Biochemist: This site on LptC, an LPS export ABC transporter protein from the Bacteroidota/Chlorobiota group, mixes greasy side chains with charged and polar ones. How does a binder cover the first kind without cutting the others off from water or a partner? We start with an 82-residue minibinder.

The target is: MEDQKMRPARYLSLFMVTALLFAGTACNKFVVKNVDYSHKIESVLTPDETGSVTDVRHGISFNINPFLKQEFGEDSSHTVDEVRLIRDSKGYYFITANDFKHVYVMEPEKSELKLENRIKVSDSGLNAPAFNMRDTMVQLIQSDSNTVVTLSAKGKIKQEEQS

The starting binder is: QEEKEEVVSDEELEALFDAYQSAKAQKMRIAKLLKKLKSSGGDPSEIEELKEILFDLKENLQDIYEEYVDQKYLRAREEEQQ

The predicted pose of the binder on its target:
């Protein structure tokens, strides 16, 4: 188990003392709300043979098979090689994959993800989708489309403002 | 910006590098799309939006690379002291 570091190696002992003091006083959280995860970069994840998907960077896992059934039908043998995932500034996870028609918005709840919304984004299936984060909203981009779809956990954002 | 709490595990370091590599690939995809759109006389508003996405990717890519390098360095120093 690695100890937390703050400065060059010389202050490792200071860090140890600080950690002990912190542990001795109850569950203090410092703190700052610094959960801008962190690097507003999507995760590109590969399901295992059972459909399990693990995002180590975000410390979550889920199974893709329920989504595959929703997208392709109960008896489909369709699989995906990559799952795209991004976390917005409020902590919702946006999940999609190639050929999906929806983006699944999941809310973290203890050790599980709970489905918050299922946003229709394609009639025919997404083509090599990817996510970007701008401001507080998620952007969905496709390989062969110049149009960017903007999403929040509540659904598509209408761009009423036209230049 | 945010304060790091601890040195990450090997698995977390790998995940950080994988995220960097994926973001780099996405940056290249967007740059190619932007170049194609510009050369074909595409819609200026679409061009501008792709430029903004490319800017975001470049910034985020730099941030995650710096974190990866920092964590890799810290782990190497921890091993030397052990």
């Amino acid at each position: 188990m690695e100890d937390q570091k703050m400065r060059p190696a010389r202050y490792l002992s200071l860090f140890m003392v600080t950690a002990l003091l912190f542990a001795g006083t109850a569950c203090n959280k410092f703190v700052v709300k610094n959960v801008d995860y962190s690097h507003k970069i999507e995760s590109v994840l590969t399901p295992d043979e059972t459909g399990s998907v693990t995002d180590v960077r975000h410390g979550i896992s889920f199974n893709i098979n329920p989504f595959l059934k929703q997208e392709f039908g109960e008896d489909s043998s369709h699989t995906v090689d990559e799952v795209r995932l991004i976390r917005d500034s409020k902590g919702y996870y946006f999940i999609t994959a190639n050929d999906f028609k929806h983006v699944y918005v999941m809310e973290p709840e203890k050790s599980e993800l709970k489905l918050e919304n299922r946003i229709k984004v394609s009639d025919s299936g997404l083509n090599a989708p990817a996510f970007n984060m701008r401001d507080t909203m998620v952007q969905l981009i496709q390989s062969d489309s110049n149009t960017v779809v903007t999403l929040s956990a509540k659904g598509k954002i209408k761009q009423e403002e036209q230049s | 910006q945010e304060e790091k709490e601890e040195v990450v595990s090997d698995e977390e370091l790998e995940a950080l590098f994988d995220a960097y590599q994926s973001a780099k690939a996405q940056k290249m995809r967007i740059a190619k799309l932007l170049k194609k759109l510009k050369s074909s006389g595409g819609d200026p508003s679409e061009i501008e939006e792709l430029k903004e996405i490319l800017f975001d990717l470049k910034e985020n890519l730099q941030d995650i690379y710096e974190e990866y390098v920092d964590q890799k360095y810290l782990r190497a120093r921890e091993e030397e002291q052990q």

Structural biologist: It lays two helices against the site. Every structure and binding effect I describe is computed rather than measured. Each mutant is compared with the parent, meaning the best design up to that point.

Biochemist: Would Ala15→Val with Ala23→Tyr hurt how this binder sticks?

Structural biologist: Yes, it's predicted to hurt badly. Both alanines sit on the first helix, Ala15 against the target's Val56 and Ala23 against its Ile41. The mutant has no reliable docking arrangement. Larger side chains may hold the helix off the surface, but this pair can't tell us which is responsible.

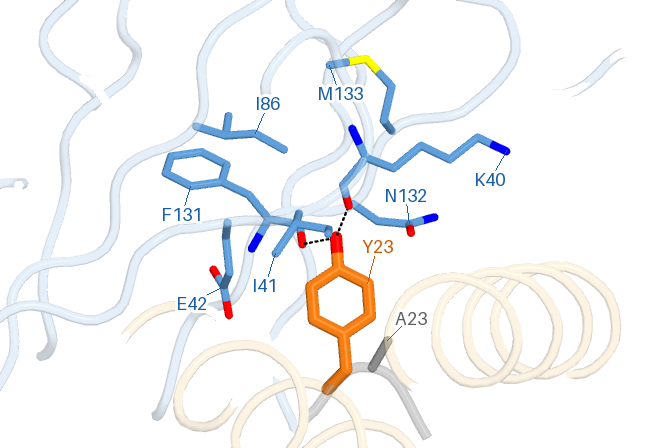
Ala23→Tyr near target Ile41, Phe131 and Asn132, with the old side chain gray, the new one orange and target residues blue. Here and below, any dashes link polar atoms that lie close in one sampled model; some don't hold up in repeat predictions, and the text doesn't count them.

Biochemist: Is the mutant with Asp56→Leu and Gln81→Asn worse at binding than the parent?

Structural biologist: Yes, far worse in the prediction. Asp56, on the second helix, hydrogen-bonds to target Asn132 and forms a salt bridge with target Arg134. Leucine can do neither, and no convincing complex emerges. Gln81, farther along that helix, has no stable contact, so I suspect the loss of the aspartate, though the mutations aren't separated.

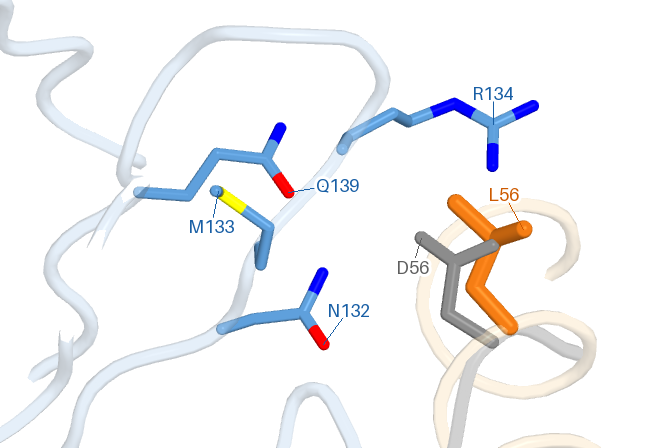
Asp56→Leu laid onto the parent's pose, beside target Asn132 and Arg134.

Biochemist: Does the Ala15→Asp mutant bind more tightly?

Structural biologist: No, it's expected to bind much less tightly. Alanine's methyl group rests on target Val56, whereas with aspartate the binder's placement becomes uncertain. A bigger, charged group probably pays to shed its water and gets little back from valine.

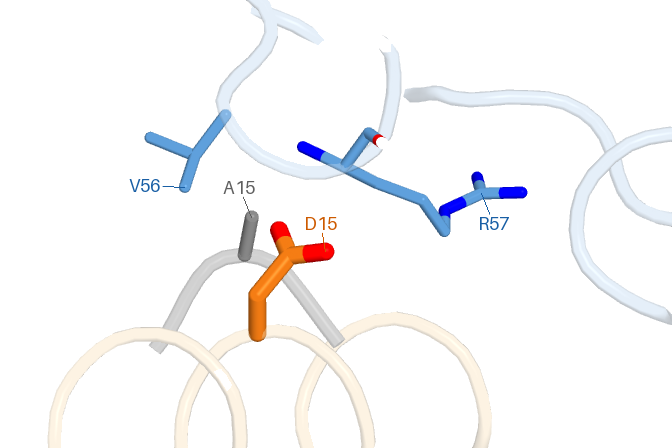
Ala15→Asp beside target Val56 and Arg57.

Biochemist: Can you tell me whether Glu2→Gln damages the interface?

Structural biologist: Binding is predicted to hold. Neither residue keeps a target contact from this loop at the binder's beginning. The binder shifts and its Glu46 gains a hydrogen bond to target Thr147, but with no net advantage, so the parent stays.

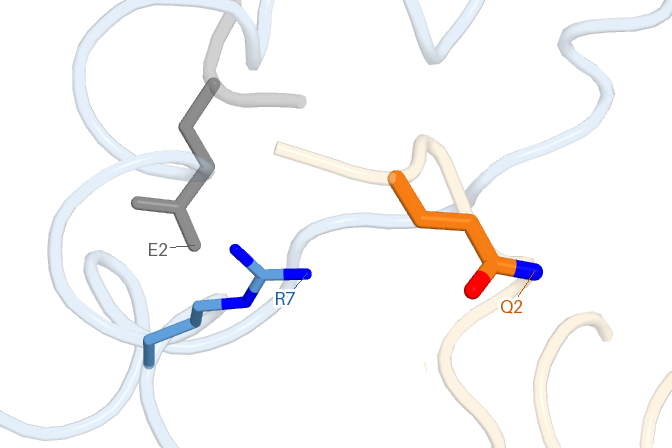
Glu2→Gln with target Arg7, the parent laid onto the new pose.

Biochemist: If we introduce Asn60→Trp, should we expect improvement?

Structural biologist: No, expect a steep decline. Asn60, on the second helix, lies against target Lys40 and Ile41 and hydrogen-bonds to that lysine's backbone. The mutant can't be placed with confidence. The bulky indole probably doesn't fit where the small amide does.

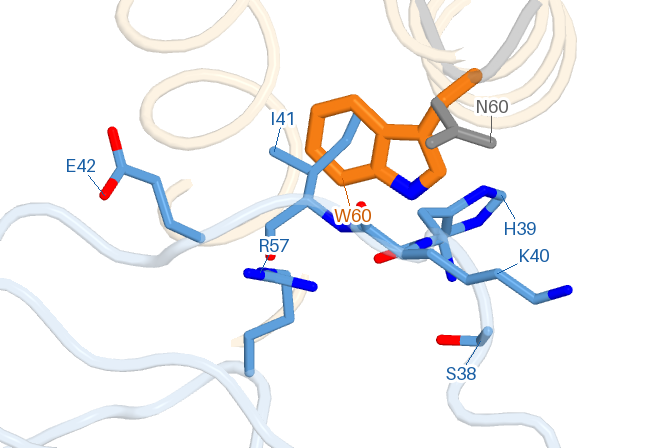
Asn60→Trp laid onto the parent's pose, near target His39, Lys40 and Ile41.

Biochemist: Would Ser22→Asn weaken the binder's grip?

Structural biologist: No, it's actually predicted to help. This first-helix position touches target Val44 both before and after, while the binder settles a different way. The longer polar side chain may seat better, but the contacts don't really explain the gain. This mutant becomes the parent.

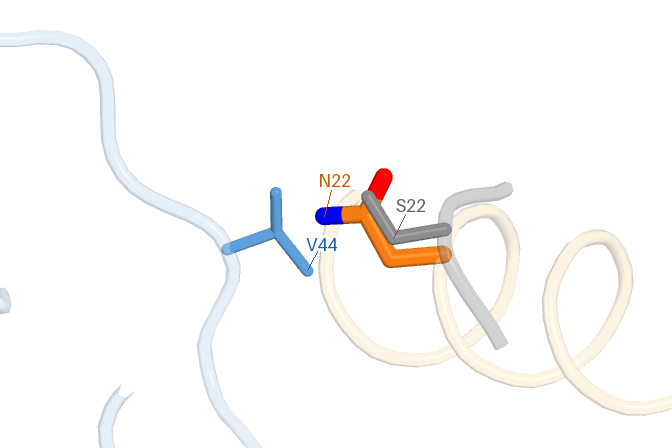
Ser22→Asn beside target Val44.

Biochemist: Is Arg29→Gln with Leu33→Tyr worse than that new parent?

Structural biologist: Yes, predicted binding is far worse. Both are on the first helix. Arg29 hydrogen-bonds to the backbone of target Ala128, although it sits near the like charge of target Arg84. Leu33 only grazes target Gln142, Ser143, Ser145 and Asn146. The mutant has no dependable bound structure, which could reflect the lost hydrogen bond, crowding by tyrosine, or both.

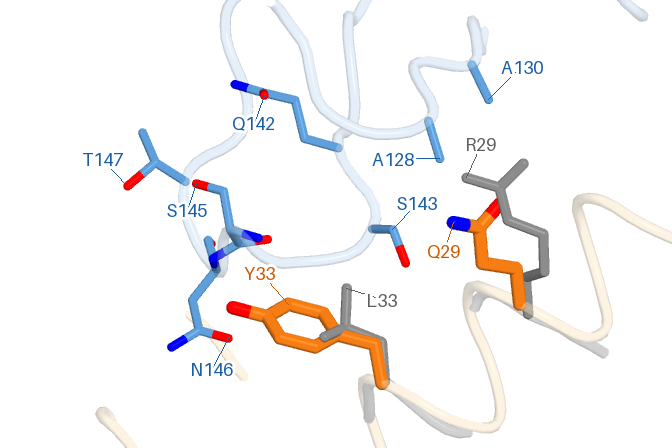
Arg29→Gln and Leu33→Tyr laid onto the parent's pose, near target Ala128, Ser143 and Asn146.

Biochemist: Does Leu33→Met bind more tightly than the parent does?

Structural biologist: Yes, more tightly, as modelled. Where leucine skims the surface, methionine reaches target Ile141. Its flexible, unbranched chain plausibly finds hydrophobic contact that leucine's fork misses. Binder Glu67 also comes to rest on target Tyr37. Met33 is carried forward alongside Asn22.

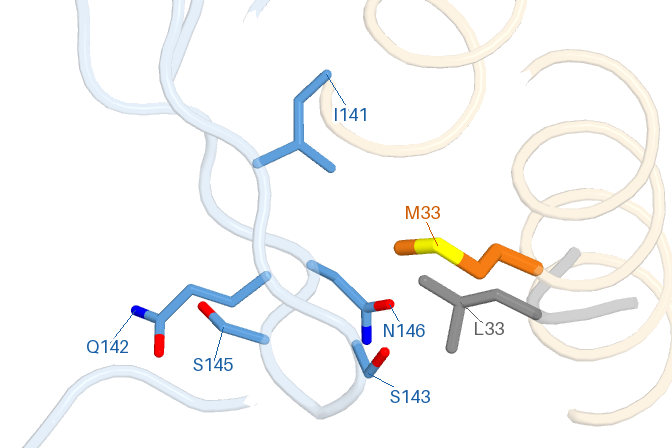
Leu33→Met near target Ile141, Ser143 and Asn146.

Biochemist: Can you say whether Glu46→Asp harms the interface?

Structural biologist: Predicted binding stays about level. The binder moves, but either acid on the second helix leans on target Asn146, so that contact seems to tolerate a shorter chain. The parent keeps Glu46.

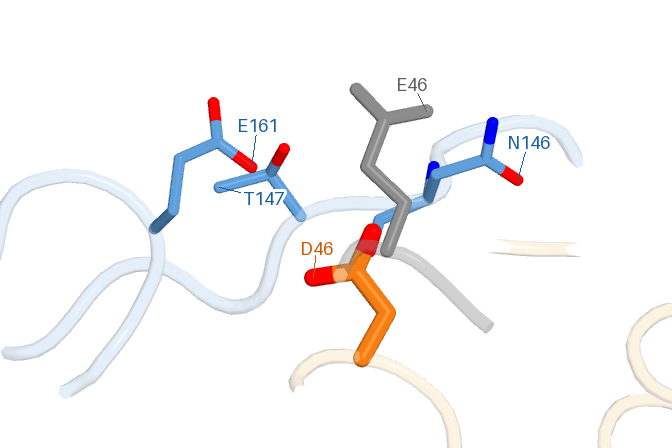
Glu46→Asp near target Asn146, Thr147 and Glu161.

Biochemist: If we introduce Ala15→Val without the tyrosine, should the binder improve?

Structural biologist: No, expect a large decline. Valine still meets target Val56, but the binder shifts and its Ala19 loses contact with target Arg57. Since greasy valine and charged aspartate both fare poorly here, I infer that size is the shared problem: alanine lets the helix lie close.

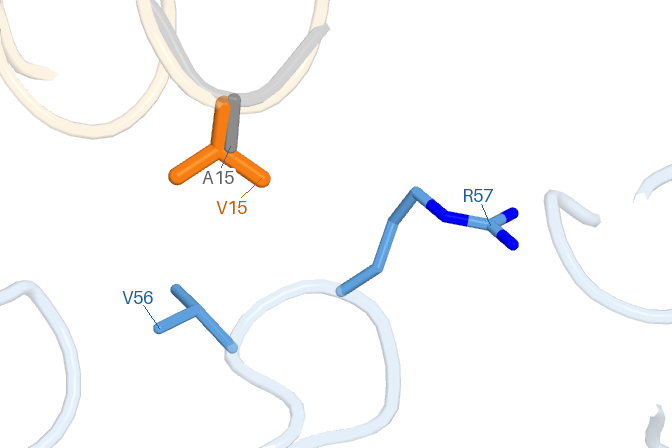
Ala15→Val beside target Val56 and Arg57, the parent laid onto the new pose.

Biochemist: Would Arg29→Leu with Asp63→Ile hurt binding?

Structural biologist: Yes, it's predicted to hurt a great deal. Leu29 touches target Ser143, giving up arginine's packing and hydrogen bond at target Ala128. Position 63, on the second helix, meets target Tyr37 either way. The binder repositions, so its Met33 gains target Ser143 and Asn146 while its Leu37 and Glu46 lose that asparagine. Both mutants lacking Arg29 do poorly, suggesting that its hydrogen bond outweighs the nearby repulsion, but each carries a second mutation.

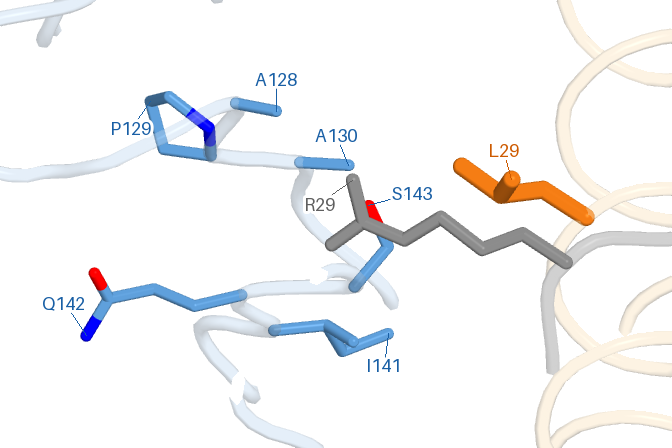
Arg29→Leu near target Ala128, Ala130 and Ser143.

Biochemist: Is the mutant with Glu49→Gln and Glu66→Ala worse than the parent?

Structural biologist: No, it's predicted to be better. Both are on the second helix. Gln49 keeps glutamate's contact with target Val148 and adds a hydrogen bond to target Gln159; an amide can donate as well as accept, unlike a carboxylate. Position 66 has no lasting contact in either form. Elsewhere, binder Arg29 and Glu67 lose their packing against target Ala128 and Tyr37, respectively. The new hydrogen bond is a plausible cause, but each mutation also removes a negative charge, and neither is isolated. Both go into the parent.

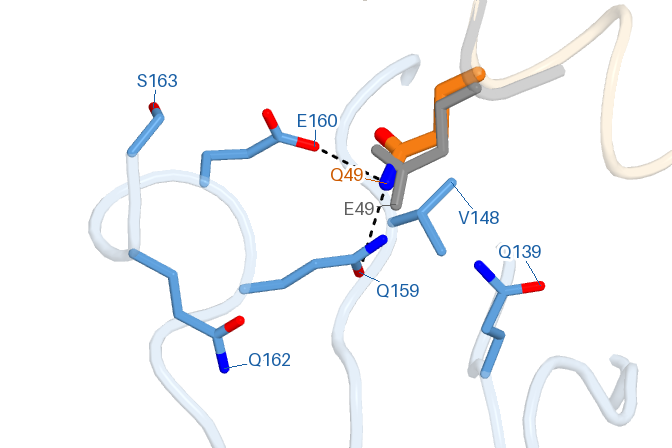
Glu49→Gln near target Gln139, Val148 and Gln159.

Biochemist: Does Gln62→Ile make binding tighter?

Structural biologist: No, it's computed to be about as tight. The binder's placement changes, but neither side chain at this second-helix position engages the target consistently, so isoleucine apparently has nothing to cover. Gln62 stays.

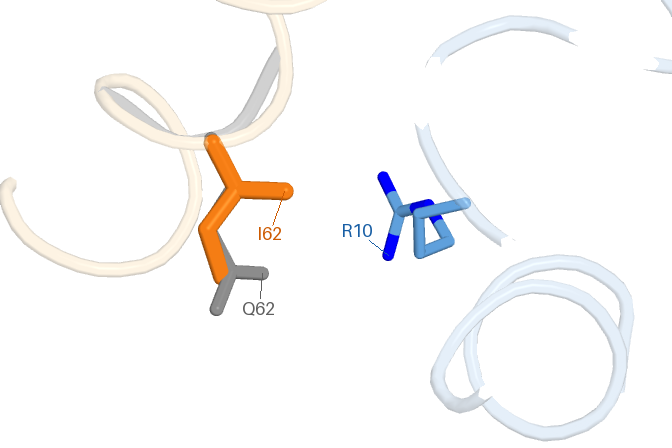
Gln62→Ile with target Arg10, the parent laid onto the new pose.

Biochemist: Could you tell me whether Ser45→Lys damages the interface?

Structural biologist: Binding is expected to hold. Serine, on the second helix, makes no regular contact, and lysine just brushes target Gln159 and Glu160. Opposite charges meeting so loosely in water probably contribute little. Ser45 is retained.

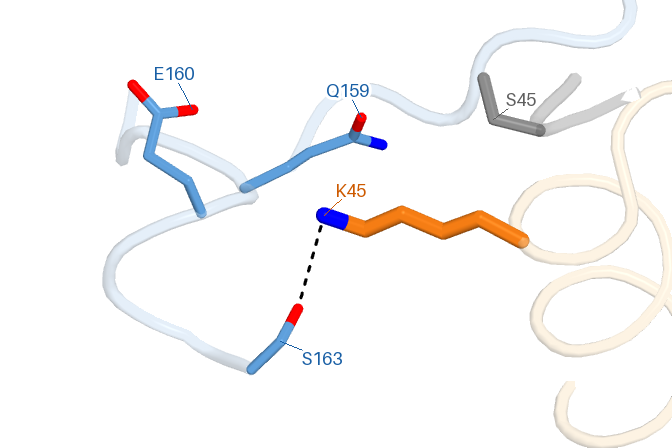
Ser45→Lys near target Gln159, Glu160 and Ser163.

Biochemist: With Asp70→Leu, should we expect a better binder?

Structural biologist: No, expect no meaningful change. Neither residue holds on to the target from this part of the second helix. The binder shifts and its Glu67 regains target Tyr37, with no evident benefit, so Asp70 remains.

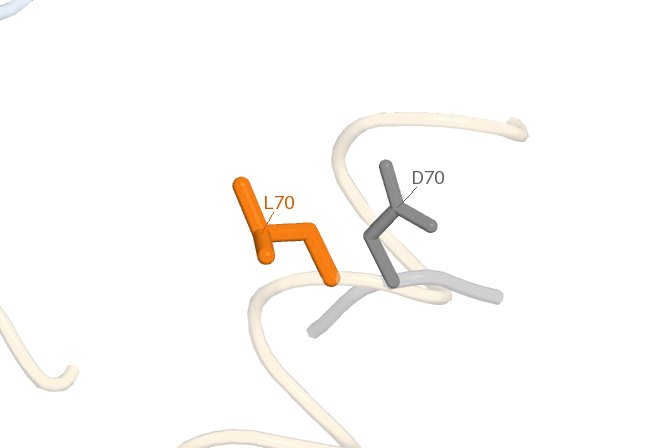
Asp70→Leu, with no target residue close enough to be drawn.

Biochemist: Which design comes out best overall?

Structural biologist: The one carrying Ser22→Asn, Leu33→Met, Glu49→Gln and Glu66→Ala. It is predicted to bind far better than the starting design, and its interface is modelled with confidence.

Its sequence is: QEEKEEVVSDEELEALFDAYQNAKAQKMRIAKMLKKLKSSGGDPSEIEQLKEILFDLKENLQDIYAEYVDQKYLRAREEEQQ

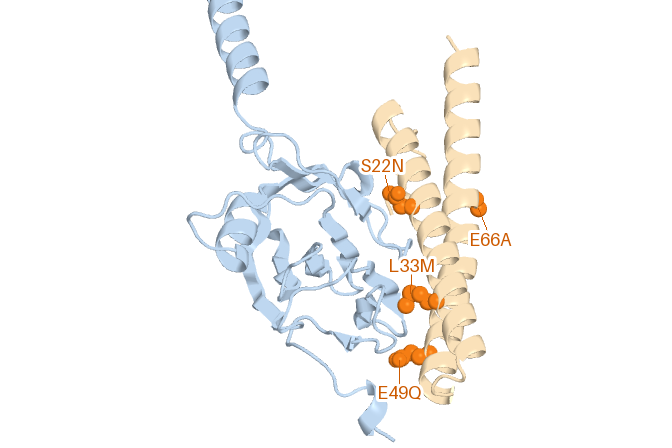
The whole final complex, with the target pale blue, the binder pale orange and side chains that differ from the start as orange spheres.

Biochemist: So what does this target want from a binder?

Structural biologist: On the binder's first helix, the predictions favor small residues where the approach is close. Alanine at 15, against target Val56, is the clearest case, with less direct support for the alanines at 19 and 23. They favor asparagine over serine at 22, by target Val44, and flexible methionine at 33, which joins binder Ile30 and Ile53 around target Ile141.

Around that hydrophobic patch, they favor matched polar groups. Binder Glu52 and Asp56 pair with target Arg134, and that aspartate also hydrogen-bonds to target Asn132. Binder Arg29 reaches the backbone of target Ala128, and binder Gln49 reaches target Gln159, though the evidence at 29, 49 and 56 comes from paired mutations. Compact asparagine suits position 60, against target Ile41.

The predictions argue against enlarging position 15 or putting tryptophan at 60, and, more tentatively, against tyrosine at 23 or 33 and leucine in place of Arg29 or Asp56. Single mutations at positions that hardly meet the target offer little predicted gain.